# Reshaping a minibinder against a GNAT acetyltransferase

Our target is a GNAT superfamily N-acetyltransferase from Streptosporangiales.

Target sequence: MHHDGPGITAISAQIIDLYERCYAAPPWSETPEQLGRYPAKLAAGAAKPGFSALTTSDGAGRLTGVCYGWPTPDELSGNRVYDALVTAFGLPAATALTRGAFEVVELFVHPGHQGQGIGARLLDRMTAGRSSAWLITDPGAPAAGLYRRLGWREAGPLPPDFYPRSRASVFTLTRPDA

Starting minibinder: DDVDDLDLDLDDLDDPVLDSVRKAIKYMRYEGGYKKDQIKIILAILLDAFRKRASNADDDDAGEKFYSELIDVLSN

Predicted starting complex, target first:
Amino acid sequence: MHHDGPGITAISAQIIDLYERCYAAPPWSETPEQLGRYPAKLAAGAAKPGFSALTTSDGAGRLTGVCYGWPTPDELSGNRVYDALVTAFGLPAATALTRGAFEVVELFVHPGHQGQGIGARLLDRMTAGRSSAWLITDPGAPAAGLYRRLGWREAGPLPPDFYPRSRASVFTLTRPDA
Amino acid sequence: DDVDDLDLDLDDLDDPVLDSVRKAIKYMRYEGGYKKDQIKIILAILLDAFRKRASNADDDDAGEKFYSELIDVLSN
């Protein structure tokens, strides 16, 4: 199901609960303080121009998967992610990677429903009809293998301290018929 | 009043929490450059999360912590 920013407000509690189920568990093991910051991050994201979300639910209406993001702003400034892009690639290359591209910001699937292709279908639907997209992930994690099979390419690493316990690299997708 | 044009139901909020909401609105509008529609989305999500936490809370300053984290997220 698709939601815009106003639409996400009706289901934000369910999204926050699913986030907590996913990220409180190993390997992320986020603390209560880290988890407590997510509602503000969701709120700020939902207000971004062009915010778009896709959700999946089970037969009882419980959320099983969430994917969301927004178009990259023309100016790459004013947040930690864009500062890291500019630091890693320089402004001209960071702009070339992200101009006109949809930033996939969050993708998470209920732990009891993983391995069923939900993440791949959400990502495919999110990027359908868009000329380009980008995301950040650990290039050694299993999810990176999935992204490569879906046509994503590793563009390069972010600074080594961007994630506290893993590497972070930018992956890009360009669709020829978008 | 900046609050009145946002169509938010704030009747269930204690005065200290309501003061924090007013401060957040002023920040978003005058420092952050957020438009009315963006502010409405942000507060709808945060107030819902705050109300859920307050109904379960043993923490007297939970509202202040929530709004402090909002400003930190928006100003980063």
């Amino acid at each position: 199901m698709h939601h815009d920013g106003p639409g996400i407000t009706a289901i934000s509690a369910q999204i926050i609960d699913l986030y907590e189920r996913c990220y409180a568990a190993p390997p992320w093991s986020e603390t209560p303080e880290q988890l407590g910051r997510y509602p503000a991050k969701l709120a700020a994201g939902a207000a971004k121009p062009g915010f778009s979300a896709l959700t999946t639910s089970d037969g009882a209406g419980r959320l099983t998967g969430v994917c969301y993001g927004w178009p990259t702003p023309d100016e790459l400034s004013g947040n930690r992610v864009y500062d890291a892009l500019v630091t890693a690639f320089g402004l001209p290359a960071a702009t070339a990677l992200t101009r006109g591209a949809f930033e996939v910001v969050e993708l998470f699937v209920h732990p009891g429903h993983q391995g069923q292709g939900i993440g791949a279908r959400l990502l495919d639907r999110m990027t359908a009809g868009r000329s380009s997209a980008w995301l950040i992930t650990d290039p050694g994690a299993p999810a990176a293998g999935l992204y490569r099979r879906l046509g994503w390419r590793e563009a390069g690493p972010l600074p080594p301290d961007f994630y506290p316990r893993s590497r972070a690299s930018v992956f890009t997708l360009t669709r020829p018929d978008a | 009043d900046d609050v009145d044009d946002l169509d938010l139901d704030l009747d269930d909020l204690d005065d200290p929490v309501l003061d924090s909401v007013r401060k957040a609105i002023k920040y978003m509008r005058y420092e952050g450059g957020y438009k009315k529609d963006q502010i409405k989305i942000i507060l709808a999500i945060l107030l819902d999360a705050f109300r859920k936490r307050a109904s379960n809370a043993d923490d007297d300053d939970a509202g202040e912590k929530f709004y402090s984290e909002l400003i930190d997220v928006l100003s980063n």

Every structure and every change in binding we discuss is a computer prediction, with no laboratory measurement behind it.

## Helices 3 and 4

We begin with Ala44Val, on the binder's helix 3, and predicted affinity stays about level. Alanine rests against the target's Thr9, and so does valine. There seems to be room for two more methyl groups, but they find no new partner. The starting design remains the current lead.

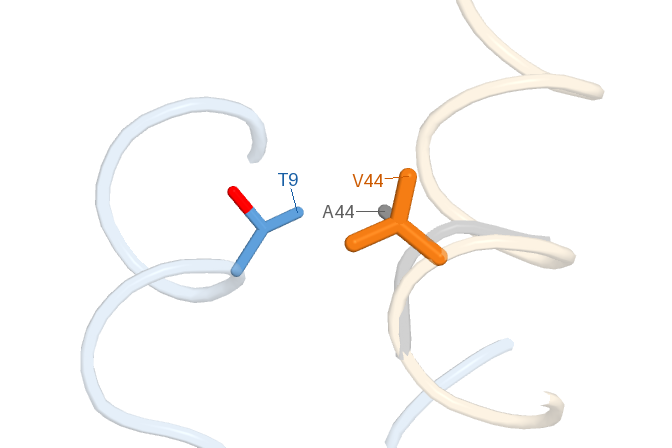
Ala44Val beside the target's Thr9, with the old side chain in gray, the new one in orange and the target in blue. The close-ups each come from a single predicted structure, whose polar contacts are dashed; only those that persist from model to model count as bonds in the text.

Leu70Arg, on helix 4, is computed to be unfavorable. Leucine only grazes the target's Ala40, whereas arginine packs against it and donates a hydrogen bond to the backbone of Gly36. Meanwhile, though, the binder's Ile41 loses the target's Gly5. Perhaps fitting in the long, charged side chain costs more than the new bond repays. We keep leucine.

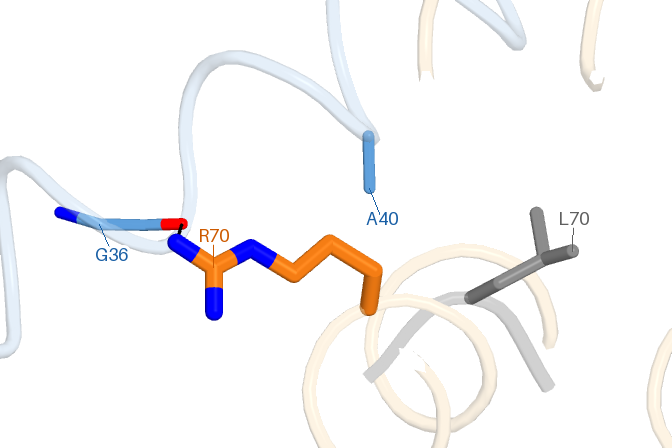
Leu70Arg with the target's Gly36 and Ala40.

Back on helix 3, Ile45His makes predicted affinity fall sharply. Isoleucine lies against the target's Thr9, Ser12 and Ala43, but the histidine mutant cannot be placed on the target with confidence. A flat, polar ring is probably a poor substitute for branched hydrocarbon among these small side chains.

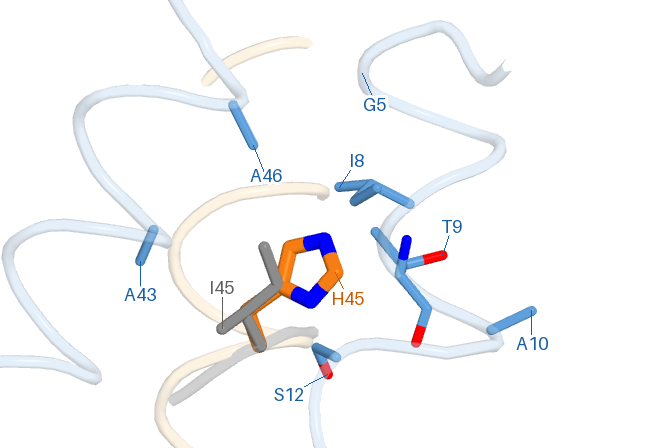
Ile45His laid onto the earlier design's pose, near target residues including Thr9, Ser12 and Ala43.

At the same position, Ile45Met is expected to hurt badly. Methionine is hydrophobic, yet again no reliable binding arrangement emerges to replace isoleucine's packing. So greasiness alone seems insufficient, and the site may need isoleucine's compact shape.

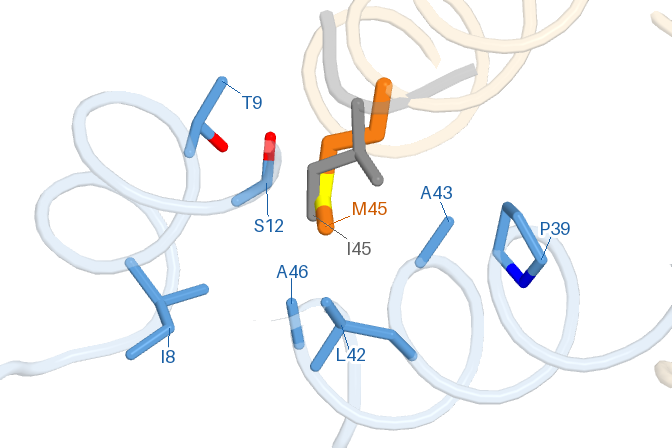
Ile45Met amid target residues including Thr9, Ser12, Leu42 and Ala43.

With Ile42Asn, about one helical turn away, predicted affinity drops steeply. Isoleucine covers the target's Ala43 and Ala47; with asparagine, the placement of the binder becomes uncertain. Alanine's methyl group offers an amide no hydrogen bond, so a small nonpolar partner likely suits this patch better. Both isoleucines stay.

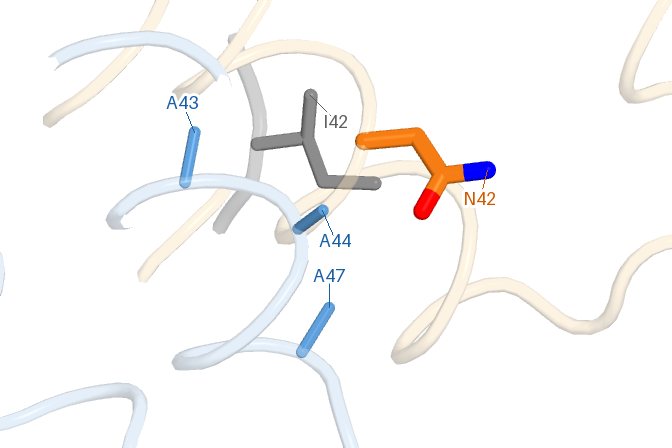
Ile42Asn laid onto the earlier design's pose, beside the target's Ala43, Ala44 and Ala47.

## Position 69 and a binder loop

Now take Glu69Asn, on helix 4, which is computed to be favorable. Both side chains merely brush the target's Gly36, Arg37 and Ala40. The visible change is elsewhere, where the binder's Arg53 forms a salt bridge with the target's Glu20. A shorter, neutral side chain may let the binder settle differently, though the local contacts don't establish that. This mutant becomes the current lead.

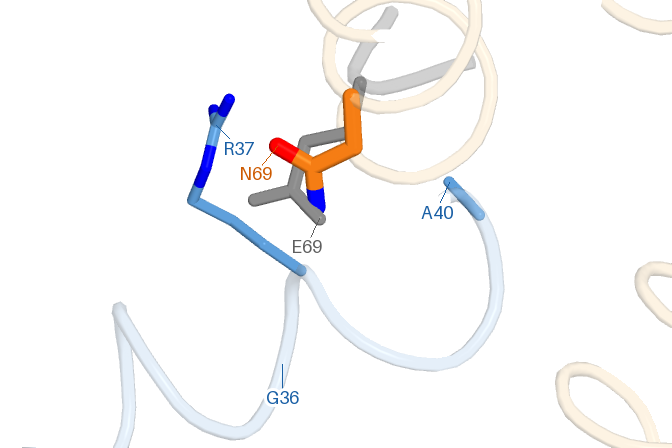
Glu69Asn with the target's Gly36, Arg37 and Ala40.

Asp58Gly, in a binder loop, leaves predicted affinity essentially unchanged. Neither residue makes lasting contact with the target. The binder's Asn69 does pick up a hydrogen bond to the backbone of the target's Gly36, but with no clear benefit, so we retain aspartate.

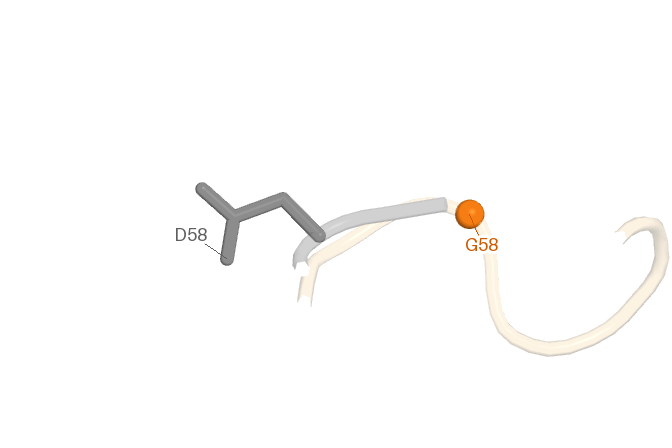
Asp58Gly, with the old binder laid onto the new pose and no target residue close enough to draw.

What about Asn69Phe? Predicted affinity falls. Where asparagine hardly reaches the target, phenylalanine packs against its Gly36 and Arg37. Notice that more contact need not mean a better design. Taking glutamate, asparagine and phenylalanine together, I would infer that this spot prefers something small and neutral. Asn69 stays.

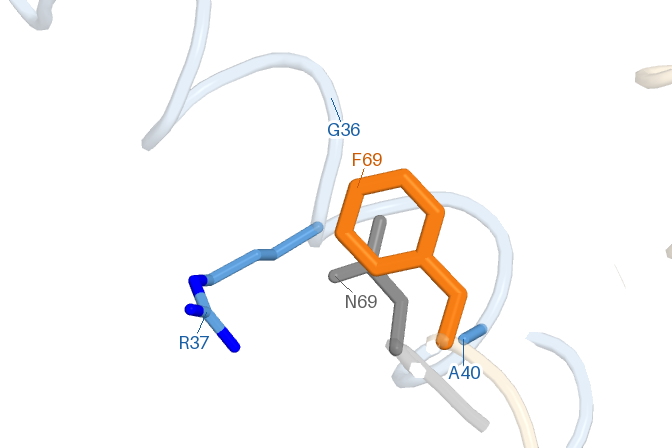
Asn69Phe near the target's Gly36, Arg37 and Ala40.

## Around the target's Ala47 and the end of helix 4

Ile41Phe, on helix 3, is computed to be strongly unfavorable. The ring touches the same target residues as isoleucine: Gly5, Pro6, Ala46 and Ala47. The trouble appears among its neighbors. The binder's Gln38 loses both its packing and its backbone hydrogen bond with Ala47, and the binder's Ala44 leaves the target's Thr9. The bulkier ring plausibly props the surfaces apart, and we keep isoleucine.

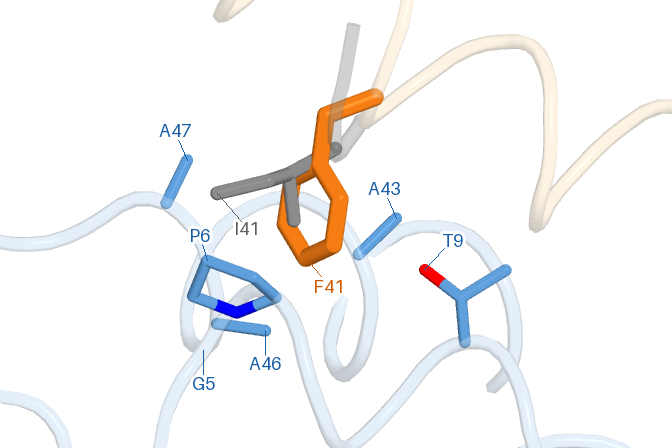
Ile41Phe among target residues including Gly5, Pro6, Ala46 and Ala47.

A turn earlier, Asp37Glu is computed to be roughly neutral. The mutation keeps the negative charge and adds one methylene, and neither side chain holds any contact with the target. The current lead stands.

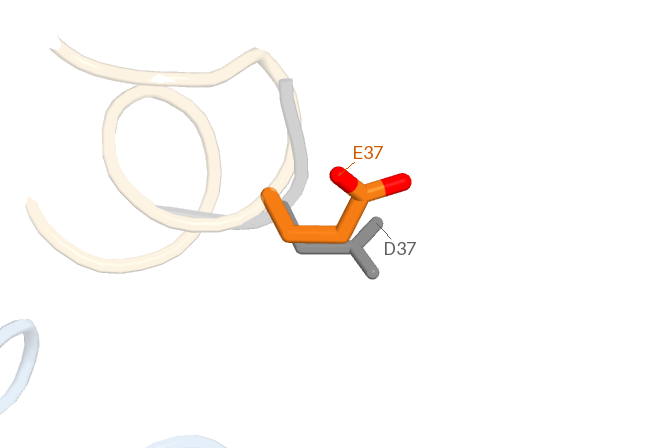
Asp37Glu, with no target residue near enough to draw.

Next door, Gln38Met sends predicted affinity far down. Glutamine packs against the target's Ala47 and hydrogen-bonds to its backbone. Methionine is similar in length and preserves the packing, but it has no amide to make that bond. This suggests that the polar tip is what matters, so glutamine stays.

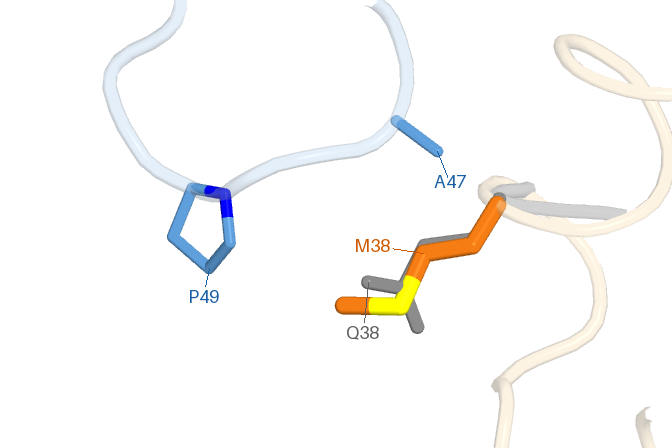
Gln38Met beside the target's Ala47 and Pro49.

Near the end of helix 4, Leu74Tyr is expected to hurt. Leucine sits against the target's Ala44, while tyrosine finds no stable contact. The binder's Val73 also parts from the target's Lys41, and the binder's Asn76 loses a backbone-to-backbone hydrogen bond with the target's Arg80. The larger ring may be unsettling this end of the helix. We keep Leu74.

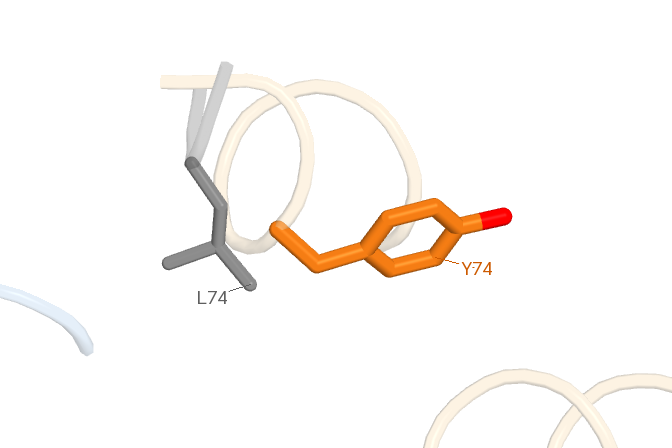
Leu74Tyr, with the old binder laid onto the new pose and no target residue within drawing range.

Returning to helix 3, Gln38His is computed to be highly unfavorable. Histidine still touches the target's Ala47, but the hydrogen bond is gone, and the binder's Ile41 loses Ala47 as well. Histidine can donate hydrogen bonds, so reach and geometry presumably matter too. Both replacements keep the packing and lose the bond, which strengthens the case for keeping glutamine.

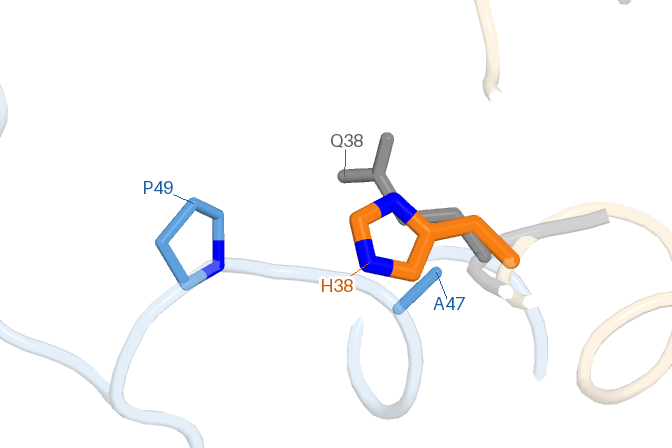
Gln38His next to the target's Ala47 and Pro49.

## Helix 2 and the face of helix 3

With Ser20Leu, on the binder's helix 2, predicted affinity rises. Neither serine nor leucine has a steady target contact, so the effect appears indirect. The binder's Ile41 gains the target's Thr9, and its Asn69 now packs against the target's Ala40. In exchange, the binder's Leu46 and Val73 let go of the target's Ala40 and Lys41, respectively, and the salt bridge from binder Arg53 to target Glu20 disappears.

Leucine favors helices more than serine does and might steady the binder's fold, but these contacts alone don't explain the gain. This mutant, carrying Asn69 and Leu20, is now the current lead.

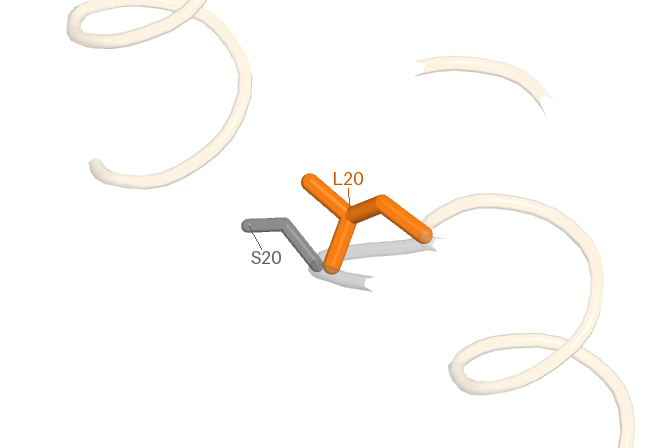
Ser20Leu, with no target residue close enough to show.

On this new background we meet Asp37Glu again, and predicted affinity hardly moves. Aspartate stays clear of the target, while the longer glutamate just skims its Pro6. So faint a touch seems to add little, and the mutation is not carried forward.

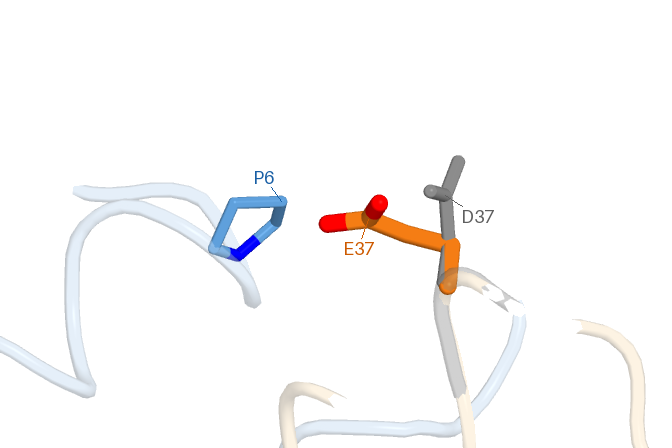
Asp37Glu near the target's Pro6.

Ile45Leu is expected to hurt a great deal. In the current lead, isoleucine contacts the target's Thr9, Ser12, Leu42 and Ala43. Leucine keeps the others but loses Thr9. The binder's Ile41 and Ala44 lose Thr9 too, and Ile41 also leaves the target's Gly5. Gains elsewhere don't compensate: the binder's Leu46 and Asn69 meet the target's Ala40 and Arg37, respectively, and the Arg53 salt bridge returns.

Leucine has the same atoms as isoleucine but branches one carbon farther out. Like histidine and methionine, it lacks a branch next to the backbone, which may be what seats this helix against Thr9. Ile45 stays.

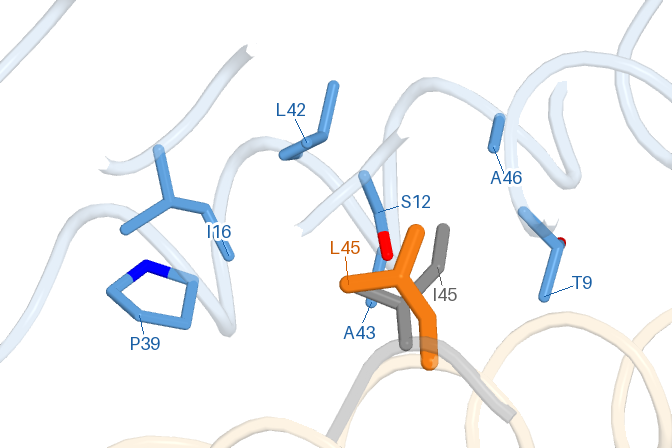
Ile45Leu surrounded by target residues including Thr9, Ser12, Leu42 and Ala43.

For Ile42Tyr, the fall in predicted affinity is large. Isoleucine spans the target's Ala43 and Ala47, whereas tyrosine lies over its Ala43 and Ala44. The binder's Ile41, Ile45 and Asn69 lose the target's Ala47, Leu42 and Ala40, respectively, although the binder's Leu46 and Val73 regain earlier contacts. Together with asparagine, this points to a site that suits a compact aliphatic group, so we keep isoleucine.

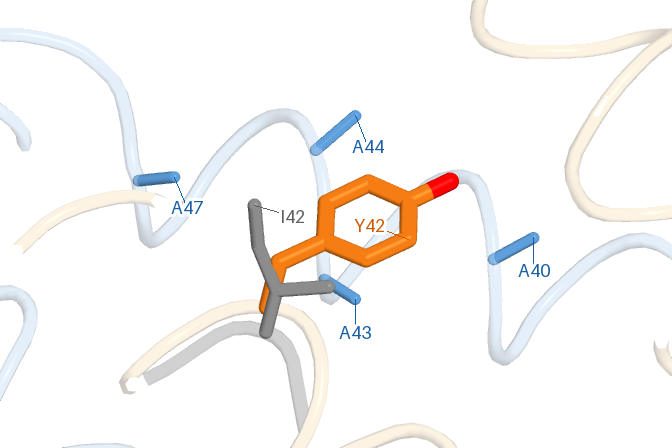
Ile42Tyr with the target's Ala40, Ala43, Ala44 and Ala47.

Ile41Lys is computed to be very unfavorable. Isoleucine bridges the target's Gly5, Pro6, Thr9, Ala46 and Ala47, and lysine retains only Gly5. The binder's Ala44 and Ile45 also lose the target's Thr9 and Leu42, while contacts shuffle around the binder's Leu46, Asn69 and Val73. A slender, charged chain probably cannot fill this largely nonpolar site, just as phenylalanine seems to overfill it. The current lead is unchanged.

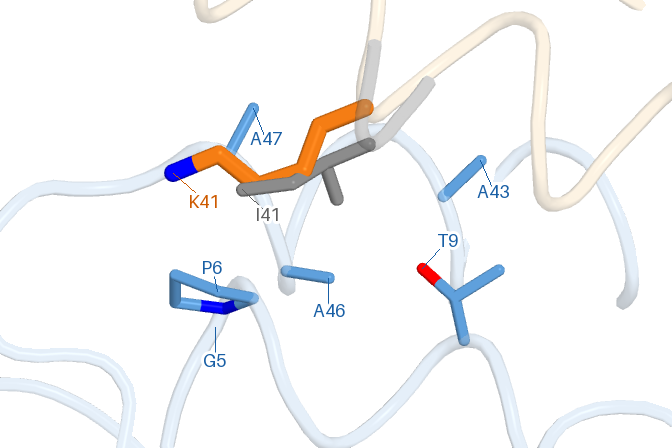
Ile41Lys among the target's Gly5, Pro6, Thr9, Ala43, Ala46 and Ala47.

## What this target wants

The best design carries Glu69Asn and Ser20Leu. Its predicted binding is far better than that of the start, and its interface is modelled with confidence.

Final minibinder: DDVDDLDLDLDDLDDPVLDLVRKAIKYMRYEGGYKKDQIKIILAILLDAFRKRASNADDDDAGEKFYSNLIDVLSN

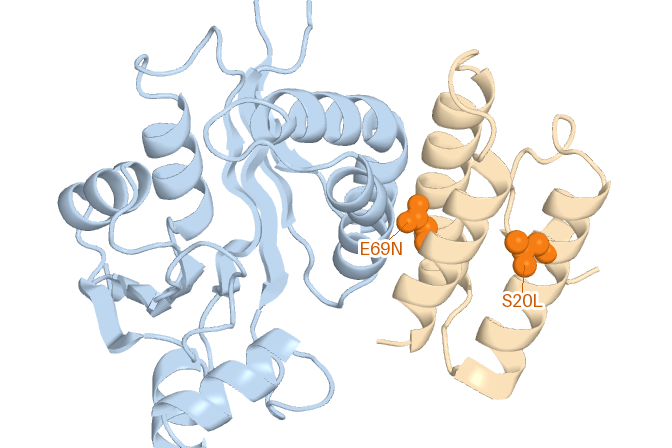
The whole final complex, with the target in pale blue, the binder in pale orange and the side chains that differ from the start as orange spheres.

The predictions favor a binder whose helix 3 fits closely against small side chains on the target's helices. Isoleucines carry that fit: Ile41 against the target's Gly5, Pro6, Thr9, Ala46 and Ala47; Ile42 against its Ala43 and Ala47; and Ile45 against its Thr9, Ser12, Leu42 and Ala43. They appear to need compact, branched hydrocarbon. Avoid rings and polar or charged groups here, and at position 45 even leucine and methionine. Beside them, keep the binder's Gln38, whose amide reaches the backbone of the target's Ala47.

Around this core, the binder's position 44 accepts alanine or valine, and its Leu46 and Ala49 rest on the target's Pro39. On helix 4, the predictions favor small, neutral Asn69, which joins Val73 on the target's Ala40, and they prefer leucine to arginine at 70 and to tyrosine at 74. The final model also has salt bridges from the binder's Lys52 and Asp72 to the target's Asp17 and Arg37, respectively, though no mutant tests them.

Away from the contact surface, the binder's positions 37 and 58 tolerate the changes tried, and leucine at 20 is expected to help. Above all, the predictions favor preserving the snug fit of helix 3, since contacts gained elsewhere do not make up for disturbing it.